# Substitutions in a nanobody modelled against S-adenosylmethionine decarboxylase proenzyme

The target was S-adenosylmethionine decarboxylase proenzyme from Candidatus Daviesbacteria, possibly a single domain of it.

Target sequence: MAAGRFHLIIDIRSIKKEILTDEQRLSNFLVSLPPIIDMSILAGPVIAQGIPENPGLSGFVIIDYSHISVHTFTEHGQAQIDIFSCKDFDQEKAIAATLDYCQVTRDKAVTQVVGWK

Starting nanobody, numbered sequentially like the target: QVQLVETGGGLVQPGGSLRLSCAASGFTFSESIMGWARQVPGKGLEWVSYINEKGKTAYQDSVKGRFTISRDNAKSTVYLQMNSLKPEDTAVYYCATINTRYSGGRPRISWGQGTQVTVSS

Predicted starting complex, target first:
């Protein structure tokens, strides 16, 4: 029997640059999302600045059922959020928290749920 | 109106212990995520620990094994037991709650006024 795979990808556009460059805000998001979806942080958050050819922030946190990652793209006004878990979680809460972090409305987000057959 | 009132801070020697309490009112405590963060001088606010509505806990690496978060839903109170205190733990400690009920699912964080913890010989 394979491990469970509950994988939510959230792509956000039209994000203000000051949000995409705010390390403390990203850290707060990565700390607050796990308890919202009933997960414990095992390690992190870890945050790094991107290289000049791909400017933005990258961050992740290890949770008890895998990880959450965020990548921001300052030149495109975009962010990519990836929540991978072997335990099911409340996807609507995760989406709502992400929209609040990005300060955009739902129409700026495209979500994909990657299932496992 | 959300209110969070921290008590139990003070001056303690390295290796000592303190127990912080945070009395909460103005929201449904049993359905909330509770946590502690601290403001270390010259640094931003950093998370310390949280406990969600189902009792799931987590701790920042630097405090694991030394700090214990707990909650008493009947008293609407969250606690932080701090053992083996180090000078690096000196900070203003803030109680916080994350509530998704009022914001249509979007999280809203509320903070207390903070309590000073000073670890010094």
């Amino acid at each position: 029997m394979a491990a469970g795979r509950f994988h939510l990808i959230i792509d956000i556009r039209s994000i203000k640059k000051e949000i995409l460059t705010d390390e403390q805000r990203l850290s707060n998001f990565l700390v607050s999302l796990p308890p919202i979806i009933d997960m414990s942080i095992l390690a992190g958050p870890v945050i790094a600045q991107g290289i000049p050819e791909n400017p933005g922030l990258s961050g992740f946190v290890i949770i008890d059922y895998s990880h959450i990652s965020v990548h921001t793209f300052t030149e495109h006004g975009q962010a990519q959020i990836d929540i991978f878990s072997c335990k099911d979680f409340d996807q609507e809460k995760a989406i709502a928290a992400t929209l609040d972090y990005c300060q955009v409305t739902r129409d700026k987000a495209v979500t994909q749920v990657v299932g496992w057959k | 109106q959300v209110q969070l009132v921290e008590t139990g801070g003070g001056l303690v020697q390295p290796g000592g212990s303190l127990r912080l309490s945070c009395a909460a009112s103005g929201f449904t405590f049993s359905e909330s995520i509770m946590g502690w963060a601290r403001q270390v001088p010259g640094k931003g606010l950093e998370w310390v620990s949280y406990i969600n509505e189902k009792g799931k806990t987590a701790y920042q690496d630097s405090v694991k094994g030394r700090f214990t978060i707990s909650r008493d839903n009947a008293k609407s109170t969250v606690y932080l037991q701090m053992n083996s205190l180090k000078p690096e733990d000196t900070a203003v400690y803030y109680c916080a709650t994350i509530n998704t009920r009022y914001s249509g699912g979007r999280p809203r964080i509320s903070w207390g006024q903070g309590t000073q913890v000073t670890v010094s010989s």

All structures and binding outcomes here were computed, and none was measured experimentally.

## Y50I

The first candidate, Y50I in CDR2, was favored by the calculation. Tyr50 had touched target Pro35 and Ile41 and hydrogen-bonded to the backbone of Met39 and Ile41. Ile50 instead lay against target Val31, Ser32 and Pro35, while binder Ile33 lost Pro35 and binder Leu45 lost its backbone bond to target Gln24. A branched hydrocarbon probably suited this largely nonpolar helical surface well enough to offset the lost bonds. This candidate became the working design.

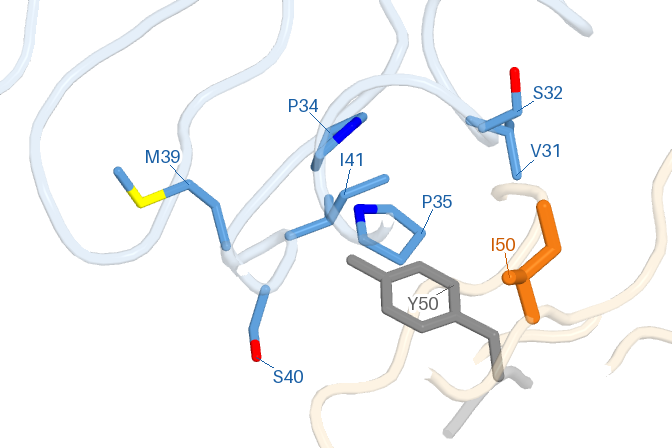
Y50I, with the old side chain in gray, the new one in orange and target residues, including Val31, Ser32, Pro35 and Ile41, in blue. Each close-up shows one of several predicted models, with close polar atoms joined by dashes; only those that persist from model to model count as bonds in the text.

## I33L

The predicted effect of I33L in CDR1 was neutral. Leucine kept isoleucine's contact with target Ile36 and also reached Pro35, suggesting that either isomer could cover this hydrophobic spot. Ile33 was retained.

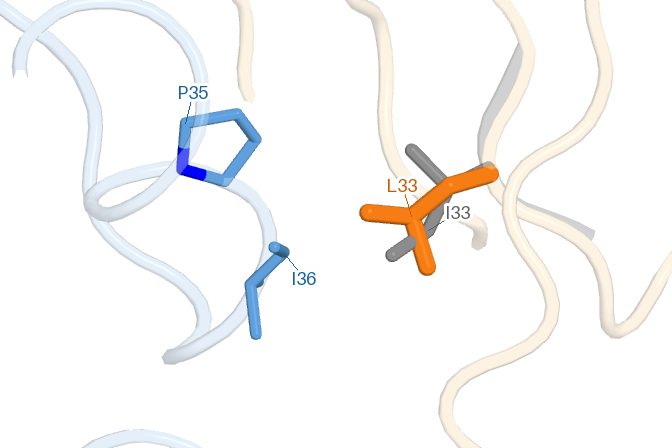
I33L beside target Pro35 and Ile36.

## N52F

N52F in CDR2 was strongly disfavored. Asn52 had rested against target Pro35 and hydrogen-bonded to its backbone and to Asp38. Phenylalanine is bulkier and cannot form those bonds, which may explain why the candidate could not be placed reliably on the target.

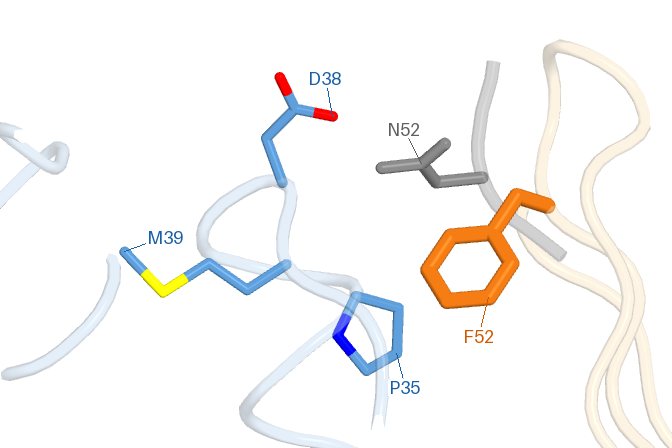
N52F with target Pro35, Asp38 and Met39.

## G105L

G105L in CDR3 made no appreciable difference to the prediction. Gly105 had only grazed target Ala96, and leucine found no consistent partner, so its added hydrophobic surface apparently went unused. Glycine stayed.

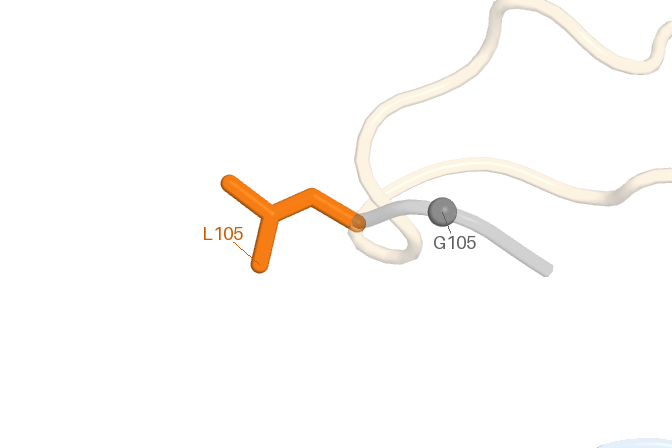
G105L, with the old binder superimposed on the new pose and no target residue near enough to draw.

## I33W

For I33W, the predicted effect was strongly negative. The contact of binder Ile33 with target Ile36 gave way to an uncertain binding pose. A site that accepted leucine probably lacked room for an indole ring.

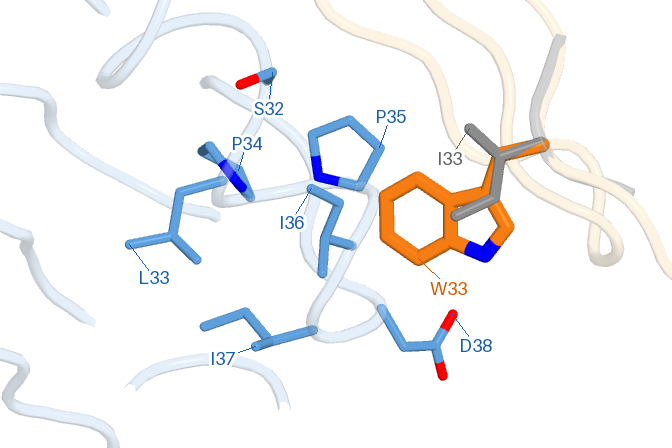
I33W overlaid on the earlier design's pose, near target Pro35, Ile36 and Asp38.

## R106L

The calculation was indifferent to R106L in CDR3, and it was not adopted. Like arginine, leucine touched target Leu99 and Asp100, but it lacked the hydrogen bond to the Val104 backbone. Binder Pro107 gained contact with target Ala96. The positive charge appeared dispensable, despite the nearby aspartate.

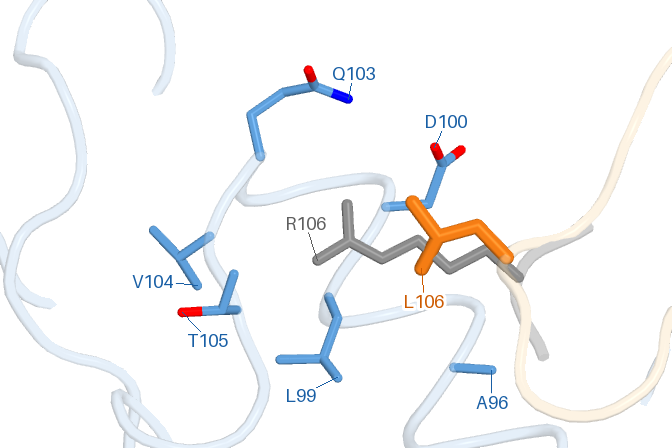
R106L with target Leu99, Asp100 and Val104.

## I98Y

I98Y in CDR3 was heavily disfavored. Ile98 had only brushed target Ile36, whereas tyrosine pressed against Ile36 and Ala97, and binder Lys56 gained a bond to the target Asp38 backbone. However, binder Trp47 and Ile50 both lost target Val31, and binder Arg106 lost its bond to Val104. The ring may have made its own contacts by displacing the rest of the nanobody.

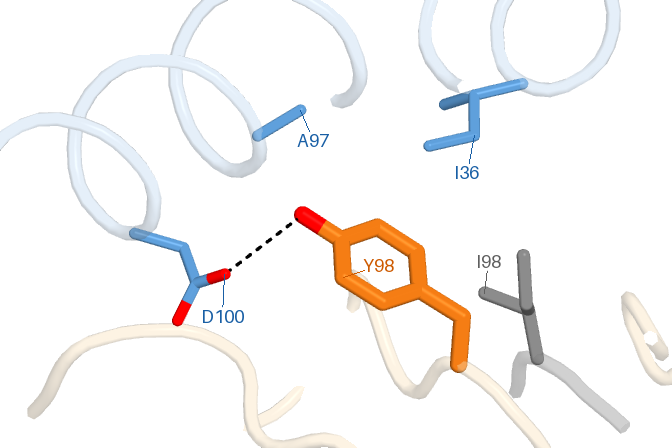
I98Y with target Ile36, Ala97 and Asp100.

## N52R

N52R had a large negative predicted effect. No dependable pose emerged to replace the one in which Asn52 bonded to target Pro35 and Asp38, although arginine could in principle pair with the aspartate. Together with N52F, this suggested that the site needed a short polar side chain.

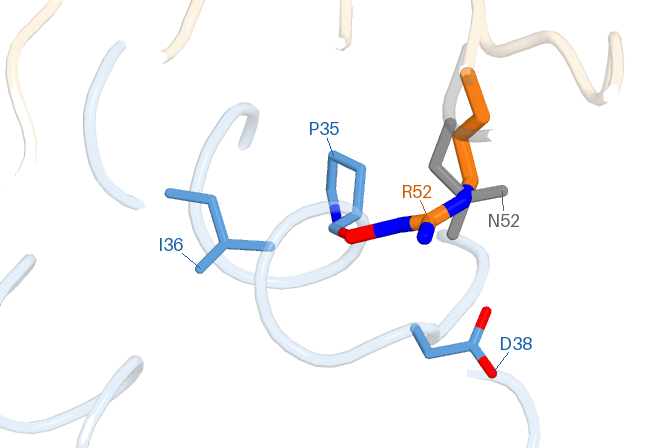
N52R with target Pro35, Ile36 and Asp38.

## R106S

R106S was neither favored nor disfavored, so arginine remained. Serine kept contact with target Asp100 but not Leu99 or the Val104 backbone, and binder Gln60 gained a hydrogen bond to target Ser27. Side-chain length seemed to matter little at this position.

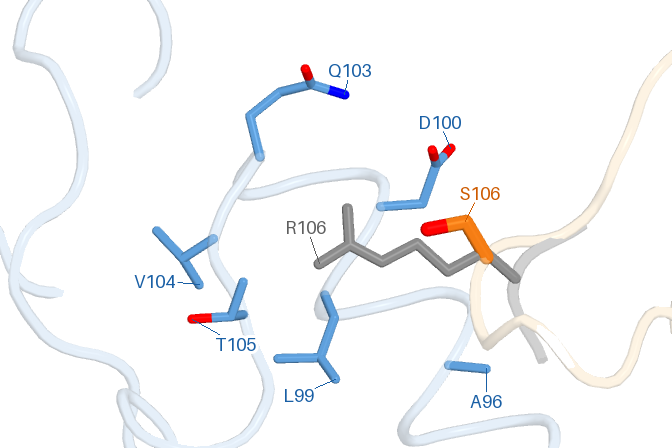
R106S with target Leu99, Asp100 and Val104.

## T57Y

The predicted effect of T57Y in CDR2 was positive. Thr57 had made only marginal contact with target Ser40 and Ile41. Tyr57 lay against Ser40 and hydrogen-bonded to it through the backbone, and it formed a main-chain to main-chain bond with Ile41. Binder Gln60 also bonded to target Ser27. Because backbone bonds need no particular side chain, the ring may have helped by settling CDR2 against this target loop. The working design now carried Y50I and T57Y.

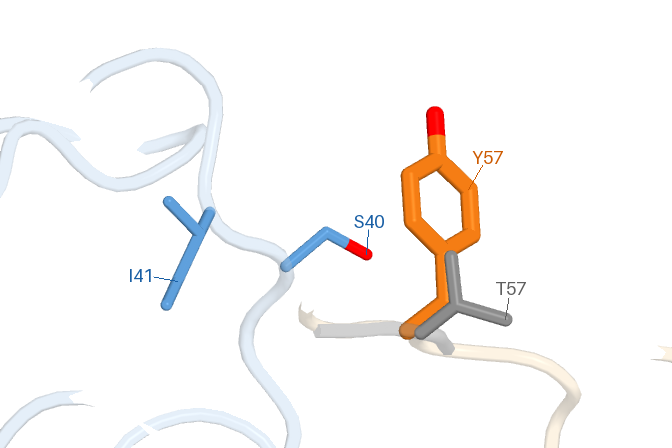
T57Y beside target Ser40 and Ile41.

## I33V

The calculation disfavored I33V. The shorter valine did not hold isoleucine's contact with target Ile36. Binder Ile98, Arg106 and Pro107 picked up target Ile36, Gln103 and Ala96, respectively, but binder Trp47 and Ile50 lost Val31, and Tyr57 lost its backbone bond to Ser40. Position 33 thus appeared to have a narrow size range, with valine too small and tryptophan too large.

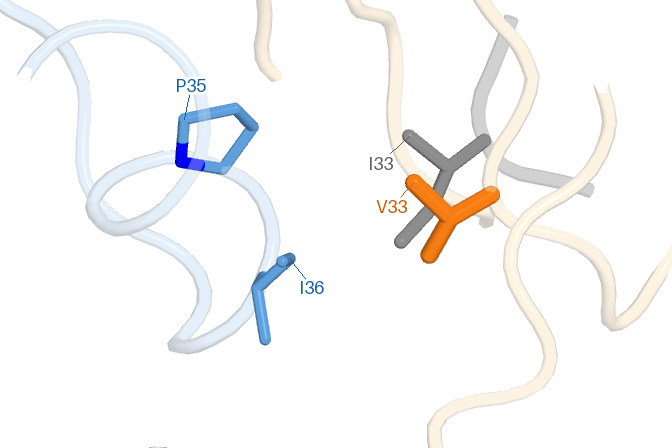
I33V beside target Pro35 and Ile36.

## R108L

R108L in CDR3 had a negative predicted effect. Neither side chain touched the target consistently, and the only contact lost was between binder Tyr57 and target Ser40. The contacts did not readily explain this result.

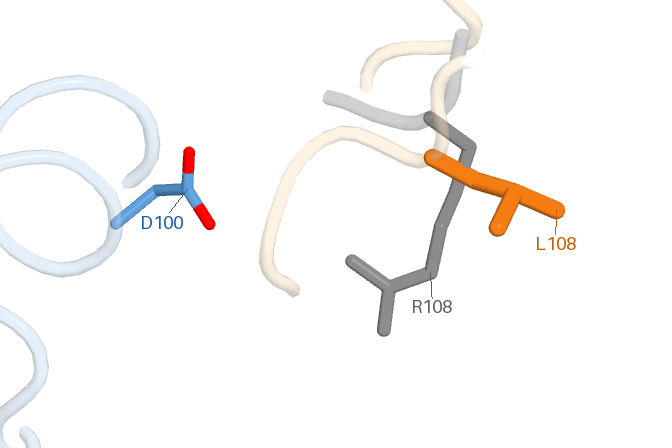
R108L with target Asp100.

## Y57A

Y57A was disfavored by the calculation. Alanine only skimmed target Ser40 and Ile41, without the backbone bonds seen with tyrosine. Binder Lys54 and Lys56 gained contacts with target Asp38, but binder Ile50 and Ala58 lost Val31. As with threonine, a small side chain seemed unable to keep this segment seated.

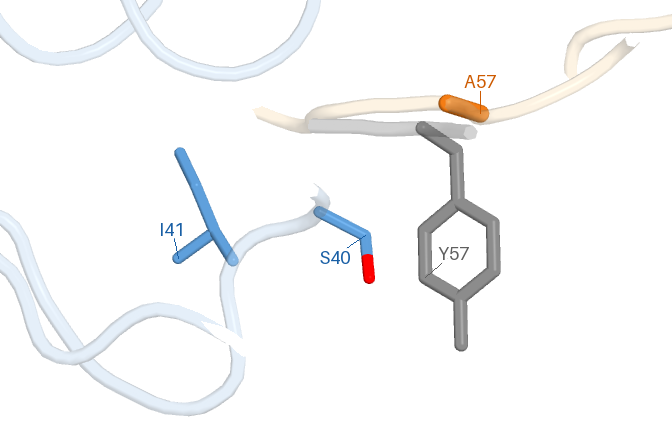
Y57A beside target Ser40 and Ile41.

## Y57F

With Y57F, the prediction was essentially unchanged. Phenylalanine preserved the backbone bonds to target Ser40 and Ile41, though not the close packing against Ser40. This pointed to the ring, rather than the hydroxyl, as the useful feature. Tyr57 was kept.

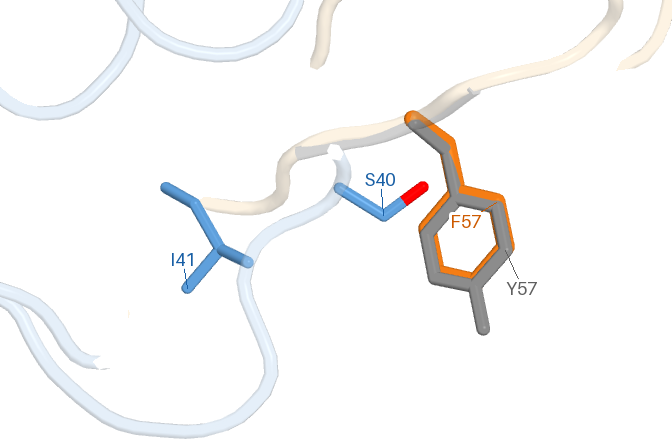
Y57F beside target Ser40 and Ile41.

## R106P

R106P was neutral in the calculation and was not carried forward. Proline touched target Asp100 and gave up arginine's contacts with Leu99 and Val104. As with leucine and serine, losing the Val104 bond carried no evident cost.

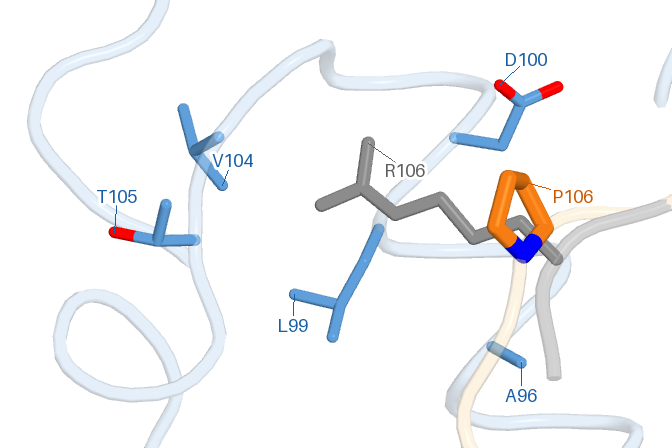
R106P with target Leu99, Asp100 and Val104.

## K56I

The predicted effect of K56I in CDR2 was sharply negative. Isoleucine kept lysine's contacts with target Asp38 and Met39 and removed a positive charge near Lys87, but it forfeited the salt bridge to Asp64. Binder Lys54 moved against target Asp38, and binder Glu53 came close to that same negative charge. Binder Trp47 and Ile50 lost target Val31, and Tyr57 lost its backbone bond to Ser40. The salt bridge had probably helped to hold the whole pose.

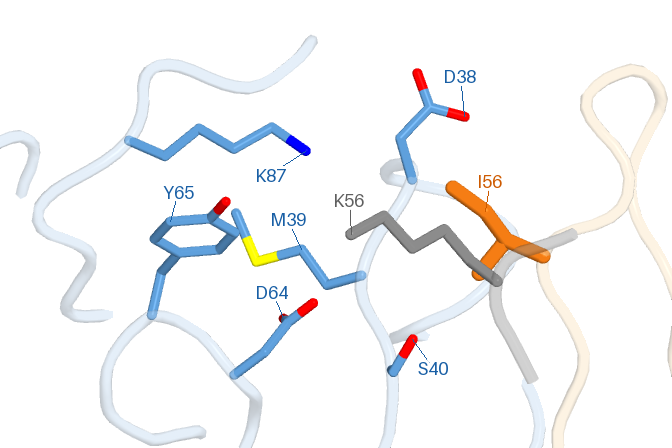
K56I with target Asp38, Met39, Asp64 and Lys87.

## K54S

K54S in CDR2 left the prediction about level and was not adopted. Serine replaced lysine's salt bridge to target Asp38 with a hydrogen bond, suggesting that an uncharged polar partner was sufficient here.

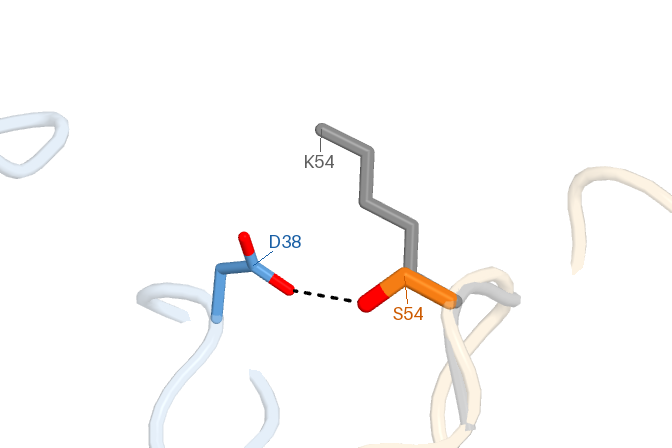
K54S beside target Asp38.

## The final design

The best design combined Y50I and T57Y. The calculation favored it strongly over the starting nanobody and modelled its interface with confidence.

Final sequence: QVQLVETGGGLVQPGGSLRLSCAASGFTFSESIMGWARQVPGKGLEWVSIINEKGKYAYQDSVKGRFTISRDNAKSTVYLQMNSLKPEDTAVYYCATINTRYSGGRPRISWGQGTQVTVSS

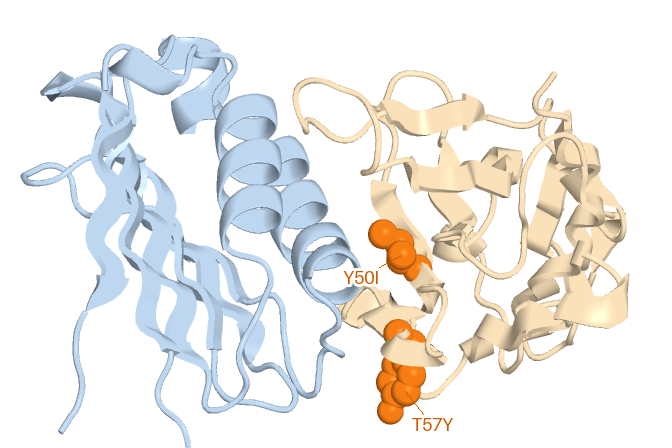
The final complex, with the target in pale blue, the binder in pale orange and the side chains that differ from the start as orange spheres.

## What the predictions favor against this target

The modelled interface was carried largely by CDR2, against target Val31 to Ile41. The predictions favored isoleucine over tyrosine at binder position 50, facing target Val31, Ser32 and Pro35, and isoleucine or leucine at 33, facing Ile36. Along the adjoining target loop, they favored the short polar Asn52 at Pro35 and Asp38, Lys56 paired with Asp64, and an aromatic residue at 57 beside Ser40 and Ile41. Binder position 54 accepted lysine or serine, position 105 accepted glycine or leucine, and position 106 tolerated every replacement tried.

The predictions argued against large side chains at binder positions 33, 52 and 98, small ones at 33 and 57, and hydrophobic replacements for Lys56 or, for unclear reasons, Arg108. Several disfavored candidates gained contacts elsewhere while loosening the binder's hold on target Val31, so the calculation appeared to favor preserving that nonpolar contact over adding new ones.